Fitting a minibinder to a Streptomyces cupin domain protein

The binder covers a mixed surface on this cupin domain protein from Streptomyces: strands bearing both acidic and nonpolar side chains, together with neighboring loops and helices. All structures here are computed, and every effect on binding is a prediction drawn from them rather than a measurement.

Target sequence: MRAVTRTDVPVEIEGDGVELRMQDIGGDTDVAFVRLPKGANMGPVLKAEPDGLCQVPHWGYMFKGRLLMHTREGDTTYEAGEAFYWAPGHVPEALEDCEYVDFSPRKEFEEVIGHIKANLG

Starting minibinder, 79 residues: MSRYRVRDRKTGEILIEVEVEELPDGRYYVTQRFRGEEKSGLLSEMPPEEVRRIMRALQLVLGARGEEPLARELRRLAQ

The predicted pose of the binder on its target:
Amino acid sequence: MRAVTRTDVPVEIEGDGVELRMQDIGGDTDVAFVRLPKGANMGPVLKAEPDGLCQVPHWGYMFKGRLLMHTREGDTTYEAGEAFYWAPGHVPEALEDCEYVDFSPRKEFEEVIGHIKANLG
Amino acid sequence: MSRYRVRDRKTGEILIEVEVEELPDGRYYVTQRFRGEEKSGLLSEMPPEEVRRIMRALQLVLGARGEEPLARELRRLAQ
């Protein structure tokens, strides 16, 4: 059994106000603490995925901001104070500066990040 | 000055670090640290292969910022 705060979790990727902190939390699950500045859109990042959408399910909670979620079925907004489930096939876009935590299957996310890292050179 | 960093969470090592400074004339001066080597220079003078490596390394951040001038310039120079 394990509990962590945001600052306990090491930064995986950062720059220009974007911050992804991620680590194993147990149960074959990763926890991610995410900060996205207003205007950030994950669509271009996910271009190599099927249909350009993230195929990893996420469960989480919005701490701050308004997030527009793009899916094949349309768009949905998530706001501070809401718990969420994002089914496979989603792309987030920050309508305001956003902060949230999510949980996802470790194996699937490592495959996505591992692909990016292998292409460094 | 902007700094971008990608860390390998399995080893704790920084895989690549890029610092970008926009010069008064609008050009970008880039310092990259990759696999123990450091290189600096104008982005416009970098080989397209190196520009593409920077793009791939920073795609989570640059893609999230989509229409930022730096992201547009990287795409132009990587062709």
């Amino acid at each position: 059994m394990r509990a962590v705060t945001r600052t306990d979790v090491p930064v995986e990727i950062e720059g220009d106000g974007v911050e992804l902190r991620m680590q194993d939390i147990g149960g074959d699950t990763d926890v991610a603490f995410v900060r996205l500045p207003k205007g950030a859109n994950m669509g271009p990042v996910l271009k190599a995925e099927p249909d350009g959408l993230c195929q990893v399910p996420h469960w989480g909670y919005m701490f701050k901001g308004r997030l527009l979620m793009h899916t094949r079925e349309g768009d949905t907004t998530y706001e501070a104070g809401e718990a969420f489930y994002w089914a496979p096939g989603h792309v987030p876009e920050a309508l305001e500066d956003c902060e949230y935590v999510d949980f996802s299957p470790r194996k699937e996310f490592e495959e996505v990040i591992g692909h990016i890292k292998a292409n460094l050179g | 000055m902007s700094r971008y960093r990608v860390r390998d969470r399995k080893t704790g090592e920084i895989l690549i670090e890029v610092e970008v400074e926009e010069l008064p004339d609008g050009r970008y001066y880039v310092t990259q640290r990759f696999r123990g080597e450091e290189k600096s220079g104008l982005l416009s003078e970098m080989p397209p292969e190196e520009v593409r490596r920077i793009m791939r390394a920073l795609q989570l951040v640059l893609g999230a910022r989509g229409e930022e001038p730096l992201a547009r310039e990287l795409r132009r120079l990587a062709q």

Swaps are always in the binder. Each mutant is built from the working design, the best so far, and compared with it. At first this is the starting sequence, which has no reliable placement on the target.

1. G63P puts proline into the binder's first helix, replacing a glycine whose contacts cannot be assigned. The mutant is inferior by the score and is dropped. It too lacks a reliable placement, so no contact explains the difference.

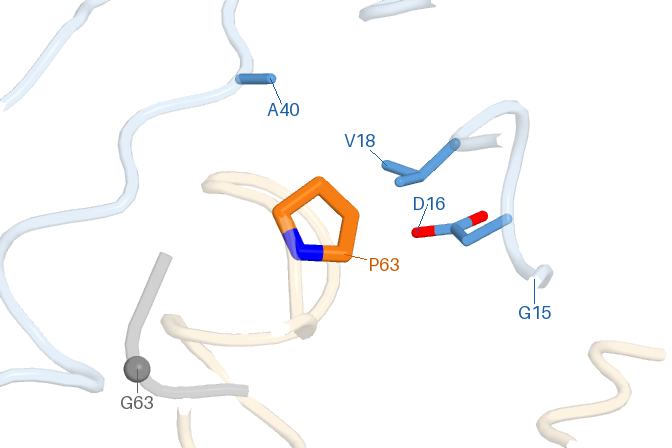
G63P is shown near target G15, D16, V18 and A40, with the old binder overlaid on the new pose, the old residue gray, the new one orange and target residues blue. Dashes in these pictures mark polar contacts in a single prediction; the text goes by what most predictions agree on, which may be fewer bonds.

2. G63E gives the same glycine position, still without known partners, an acidic side chain. By the score the result is about level, and glycine stays. How the binder sits remains uncertain.

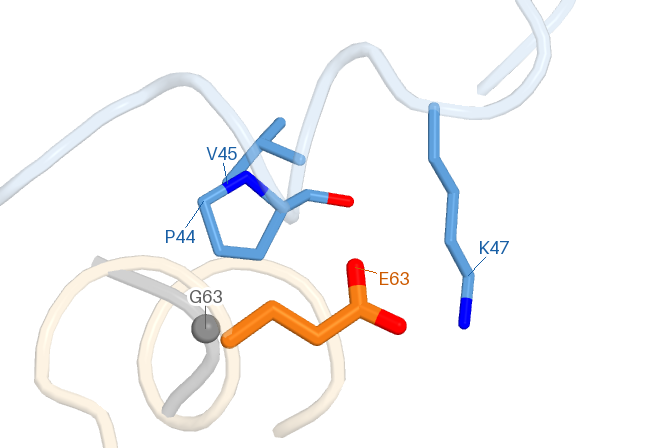
G63E is shown with target P44, V45 and K47.

3. R3W replaces an arginine on the binder's first strand, also without assignable contacts, with tryptophan. This mutant is far superior by the score and becomes the working design. The binder now has a defined pose, in which W3 lies against target E14 and G15 and hydrogen-bonds to D16, partly through its own backbone. Glycine leaves the target's main chain exposed, which probably suits a broad, flat ring.

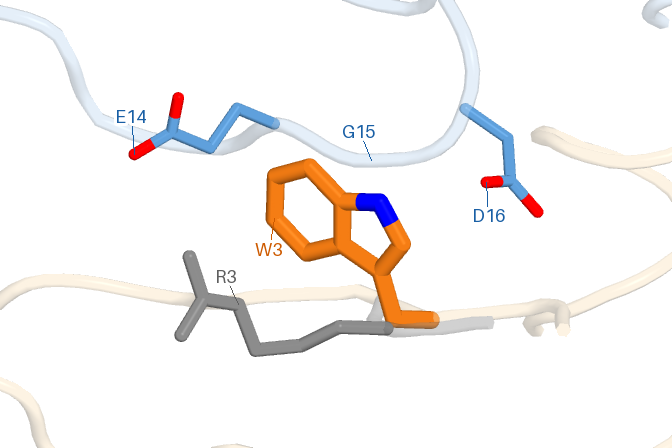
R3W is shown with target E14, G15 and D16, the old binder overlaid on the new pose.

4. Y4N/Q59H/L60W alters the first strand and the helix together. Binder Y4 rests on target L120 and hydrogen-bonds to its backbone, Q59 touches target P44, and L60 meets target V18 and M42. The combination is far inferior by the score and is discarded. The binder no longer settles into a dependable pose. Losing the tyrosine ring or crowding position 60 could be responsible, but the swaps cannot be separated here.

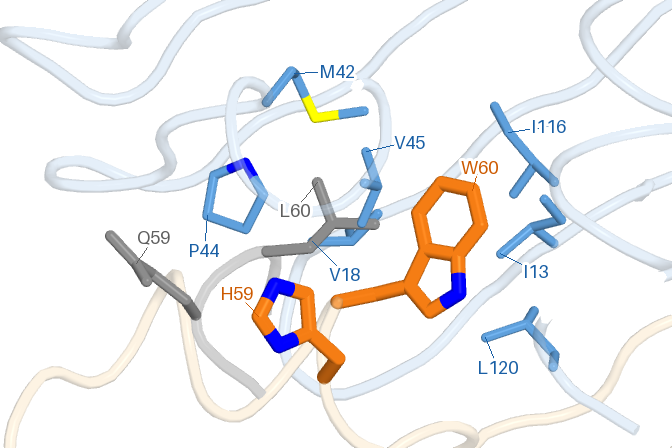
L60W and Q59H appear among target residues including V18, M42, P44 and V45.

5. G63P returns, now in a design where the glycine grazes target G39 and A40. The score is essentially unchanged, and the swap is not kept. Proline only brushes target G39, while binder L60 gains contact with target V45. Position 63 seems to contribute little in this pose.

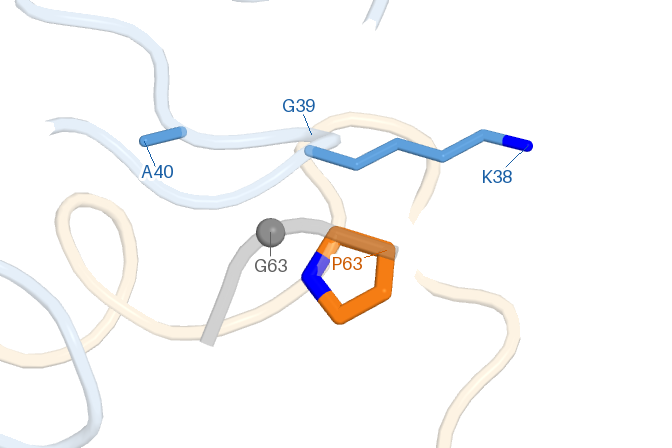
G63P is shown beside target K38, G39 and A40.

6. Q59H, on its own, changes the helix glutamine that leans on target P44. By the score it is inferior, so glutamine remains. Histidine keeps target P44 and adds N41, a reminder that extra contact need not help. The flexible amide may fit this spot better than a rigid ring.

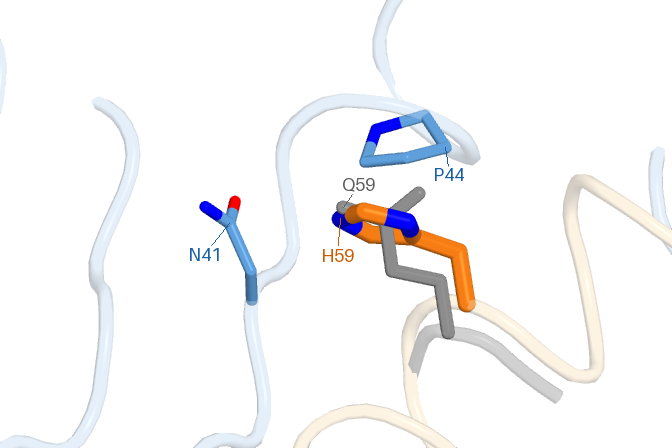
Q59H is shown with target N41 and P44.

7. R7G/R9Q/R65Q removes three arginines. On the first strand, R7 pairs its backbone with target E12, hydrogen-bonds to K117 and forms a salt bridge with E14. In the following loop, R9 lies against target M22 and forms salt bridges with E12, D30 and E110. Helix residue R65 only skims target K38. The mutant is inferior by the score and is set aside. Binder G7 keeps the backbone bonds, and Q9 hydrogen-bonds to target E12 and M22, but the salt bridges are gone. Lost charge pairing with this acidic patch is a plausible cause, although no swap is isolated.

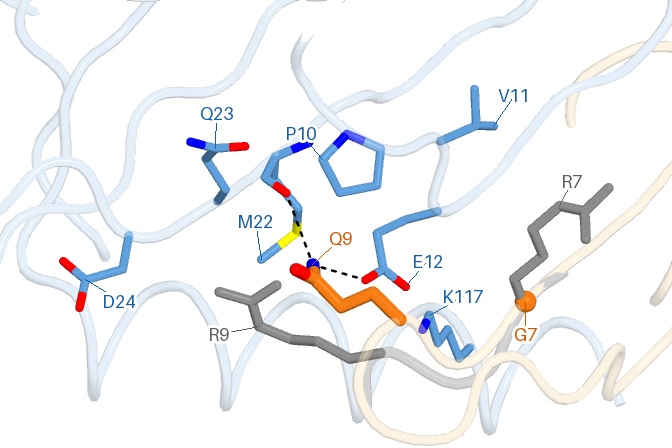
R9Q and R7G appear with target residues including P10, E12, M22 and K117.

8. R65F places an aromatic ring where the helix arginine makes glancing contact with target K38. It proves far inferior by the score, and arginine is retained. The model can no longer place the binder with confidence. So faint an original contact does not explain the loss; perhaps this position needs a charged or polar surface.

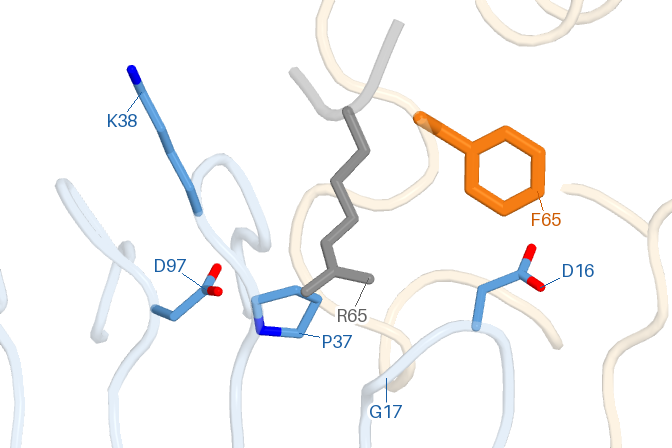
R65F, overlaid on the earlier pose, is shown near target D16, G17, P37, K38 and D97.

9. L60F enlarges the helix leucine that sits against target V18 and M42. The mutant is superior by the score and is carried forward. Phenylalanine keeps both partners and also reaches target V45 and L120, while binder W3 now pairs backbone to backbone with target D16. The ring probably fills this hydrophobic pocket more completely.

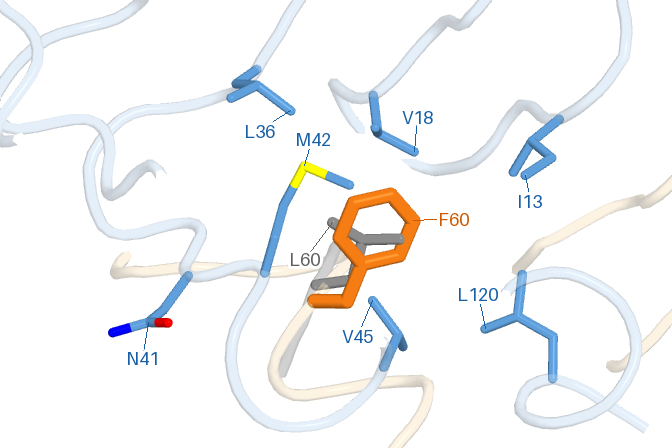
L60F is shown among target residues including V18, M42, V45 and L120.

10. A64I puts a branched side chain in place of a helix alanine that touches target K38 and shares a backbone hydrogen bond with it. By the score this is far inferior, and it is not adopted. Isoleucine finds no lasting partner. Binder V6 and F60 gain contact with target I13, but W3 loses its backbone pairing with target D16, and Y4 its hydrogen bond to target L120. In this sequence, the added bulk may shift the whole binder.

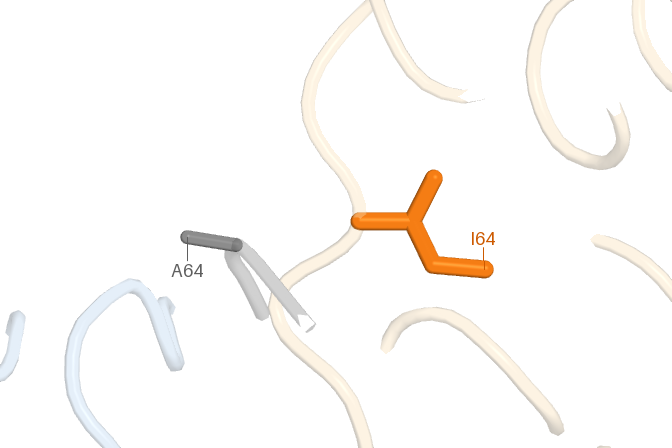
A64I is shown with the old binder overlaid on the new pose and no target residue close enough to draw.

11. E67N neutralizes a loop glutamate that has no persistent contact with the target. The result is far inferior by the score, so glutamate stays. Asparagine makes no stable contact either, while binder R53 gains target L120 and binder R65 gains target D16. These contacts do not account for the drop.

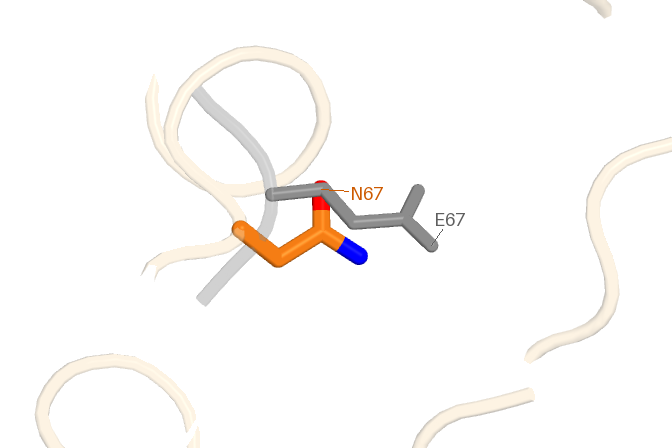
E67N is shown with the old binder overlaid on the new pose and no target residue in drawing range.

12. K10E reverses the charge of a loop lysine, next to binder R9, that has no regular target partner. This mutant is inferior by the score and is left behind. Glutamate also lacks a partner, but binder R9 loses target M22, and W3 loses its packing and backbone pairing with target D16. Repulsion from the acidic patch at a distance is one possible reason.

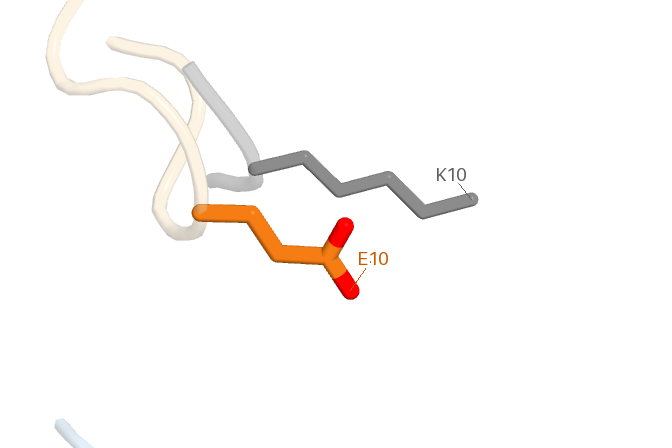
K10E is shown with no target residue near enough to draw.

13. Y4I/M55E/A64I changes the strand tyrosine that contacts target L120, a helix methionine with no consistent target contact, and the alanine against target K38. Together the swaps are superior by the score, and all three enter the working design. Binder I4 lightly touches target I13, E14 and G15, binder E55 has no steady partner, and I64 now rests on target P37 and A40. Binder I16 picks up target L120, and V6 and F60 gain target I13. Since A64I alone is far inferior, its effect apparently depends on one or both companion swaps.

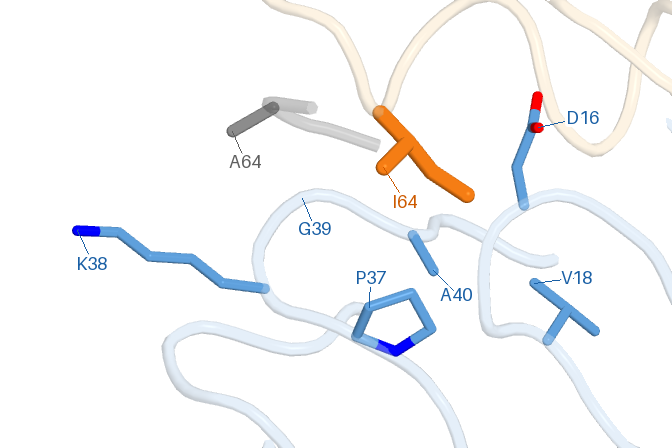
A64I appears with target residues including P37, K38, G39 and A40.

14. L15Y/F60I/V61M involves the second strand and the helix. Binder L15 has no stable contact, F60 nestles among target I13, V18, L20, L36, M42 and V45, and V61 touches target G15 and D16. By the score the mutant is far inferior, and the working design stands. Binder Y15 grazes target K117 and G121, M61 meets target G15 and V18, and I60 retains only target I13 and V45. An underfilled pocket is a likely cause, consistent with L60F, though the other swaps may contribute.

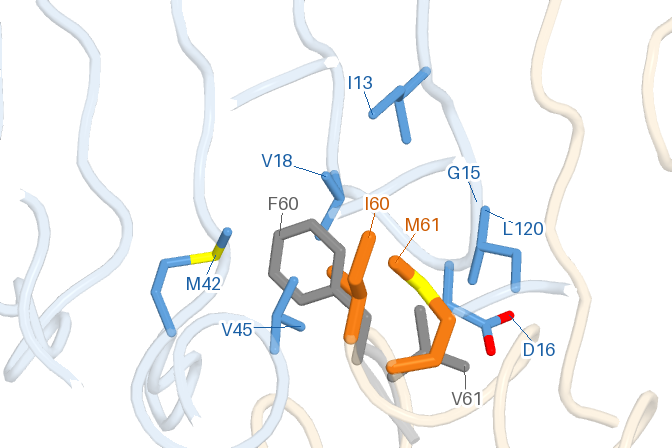
F60I and V61M appear with target residues including I13, G15, V18, M42 and V45.

15. I16S puts a small polar residue on the second strand, where isoleucine covers target L120 and G121. The swap is inferior by the score and is not kept. Serine holds neither contact, and binder F60 loses target L20. Nonpolar bulk is probably needed to reach this end of the target chain.

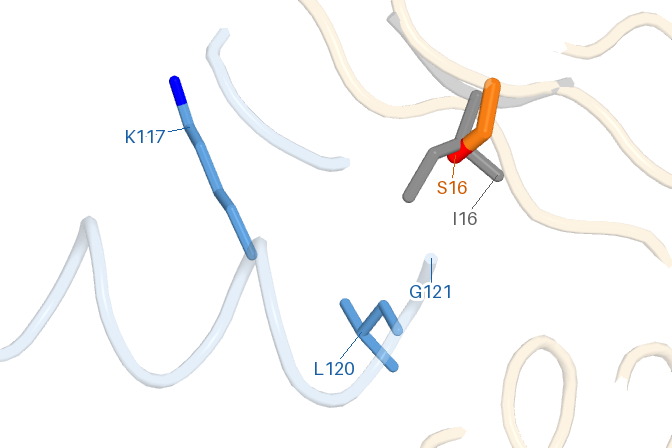
I16S is shown with target K117, L120 and G121.

16. W3N replaces the first-strand tryptophan that lies across target E14, G15 and D16 and hydrogen-bonds to D16. The mutant is inferior by the score, so tryptophan stays. Asparagine forms hydrogen bonds with target D16 but loses the packing, and binder V61 loses target G15. Polar bonds alone seem unable to replace the ring's broad surface.

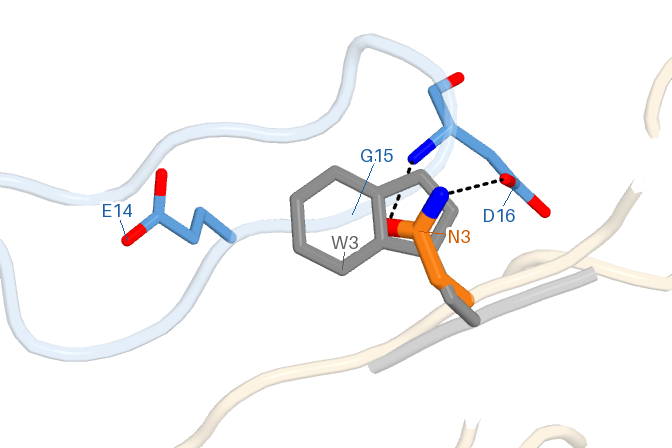
W3N is shown with target E14, G15 and D16.

The best design overall is mutant 13, which carries R3W/Y4I/M55E/L60F/A64I. It is far superior to the start by the score, and its interface is predicted with confidence.

Final sequence: MSWIRVRDRKTGEILIEVEVEELPDGRYYVTQRFRGEEKSGLLSEMPPEEVRRIERALQFVLGIRGEEPLARELRRLAQ

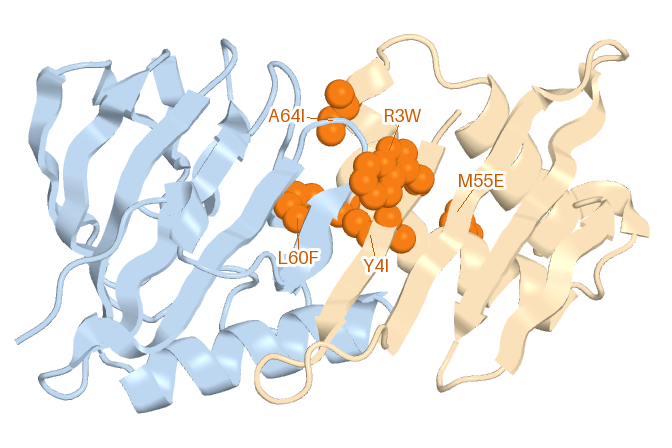
The final complex is shown with the target pale blue, the binder pale orange and the side chains that differ from the start as orange spheres.

The predictions favor a binder that pairs a strand with the target and sets a helix over its hydrophobic pocket. On the strand, they favor a broad aromatic at position 3, over target E14 to D16. Binder R5 and R7 pair their backbones with target E14 and E12, and nonpolar V6 meets target I13 and K117. Positive side chains suit the nearby acids, with binder R5 bridging to target E14 and binder R9 to target E12, D30 and E110.

On the helix, the preferred residues are phenylalanine at 60 for the pocket around target V18, M42 and V45, and glutamine at 59 beside target P44. Binder V61 and I64 add nonpolar contact, though I64 is favored only in the company of Y4I/M55E. Binder I16 and F34 supply hydrophobic cover at the end of the target chain.

The predictions argue against small polar residues at binder positions 3 and 16, histidine at 59 and an acid at 10. Less directly, because the evidence comes from combined swaps, they disfavor isoleucine or tryptophan at 60 and the loss of the arginines facing the acidic patch. They also disfavor R65F and E67N, so a residue with little target contact should not be assumed free to change.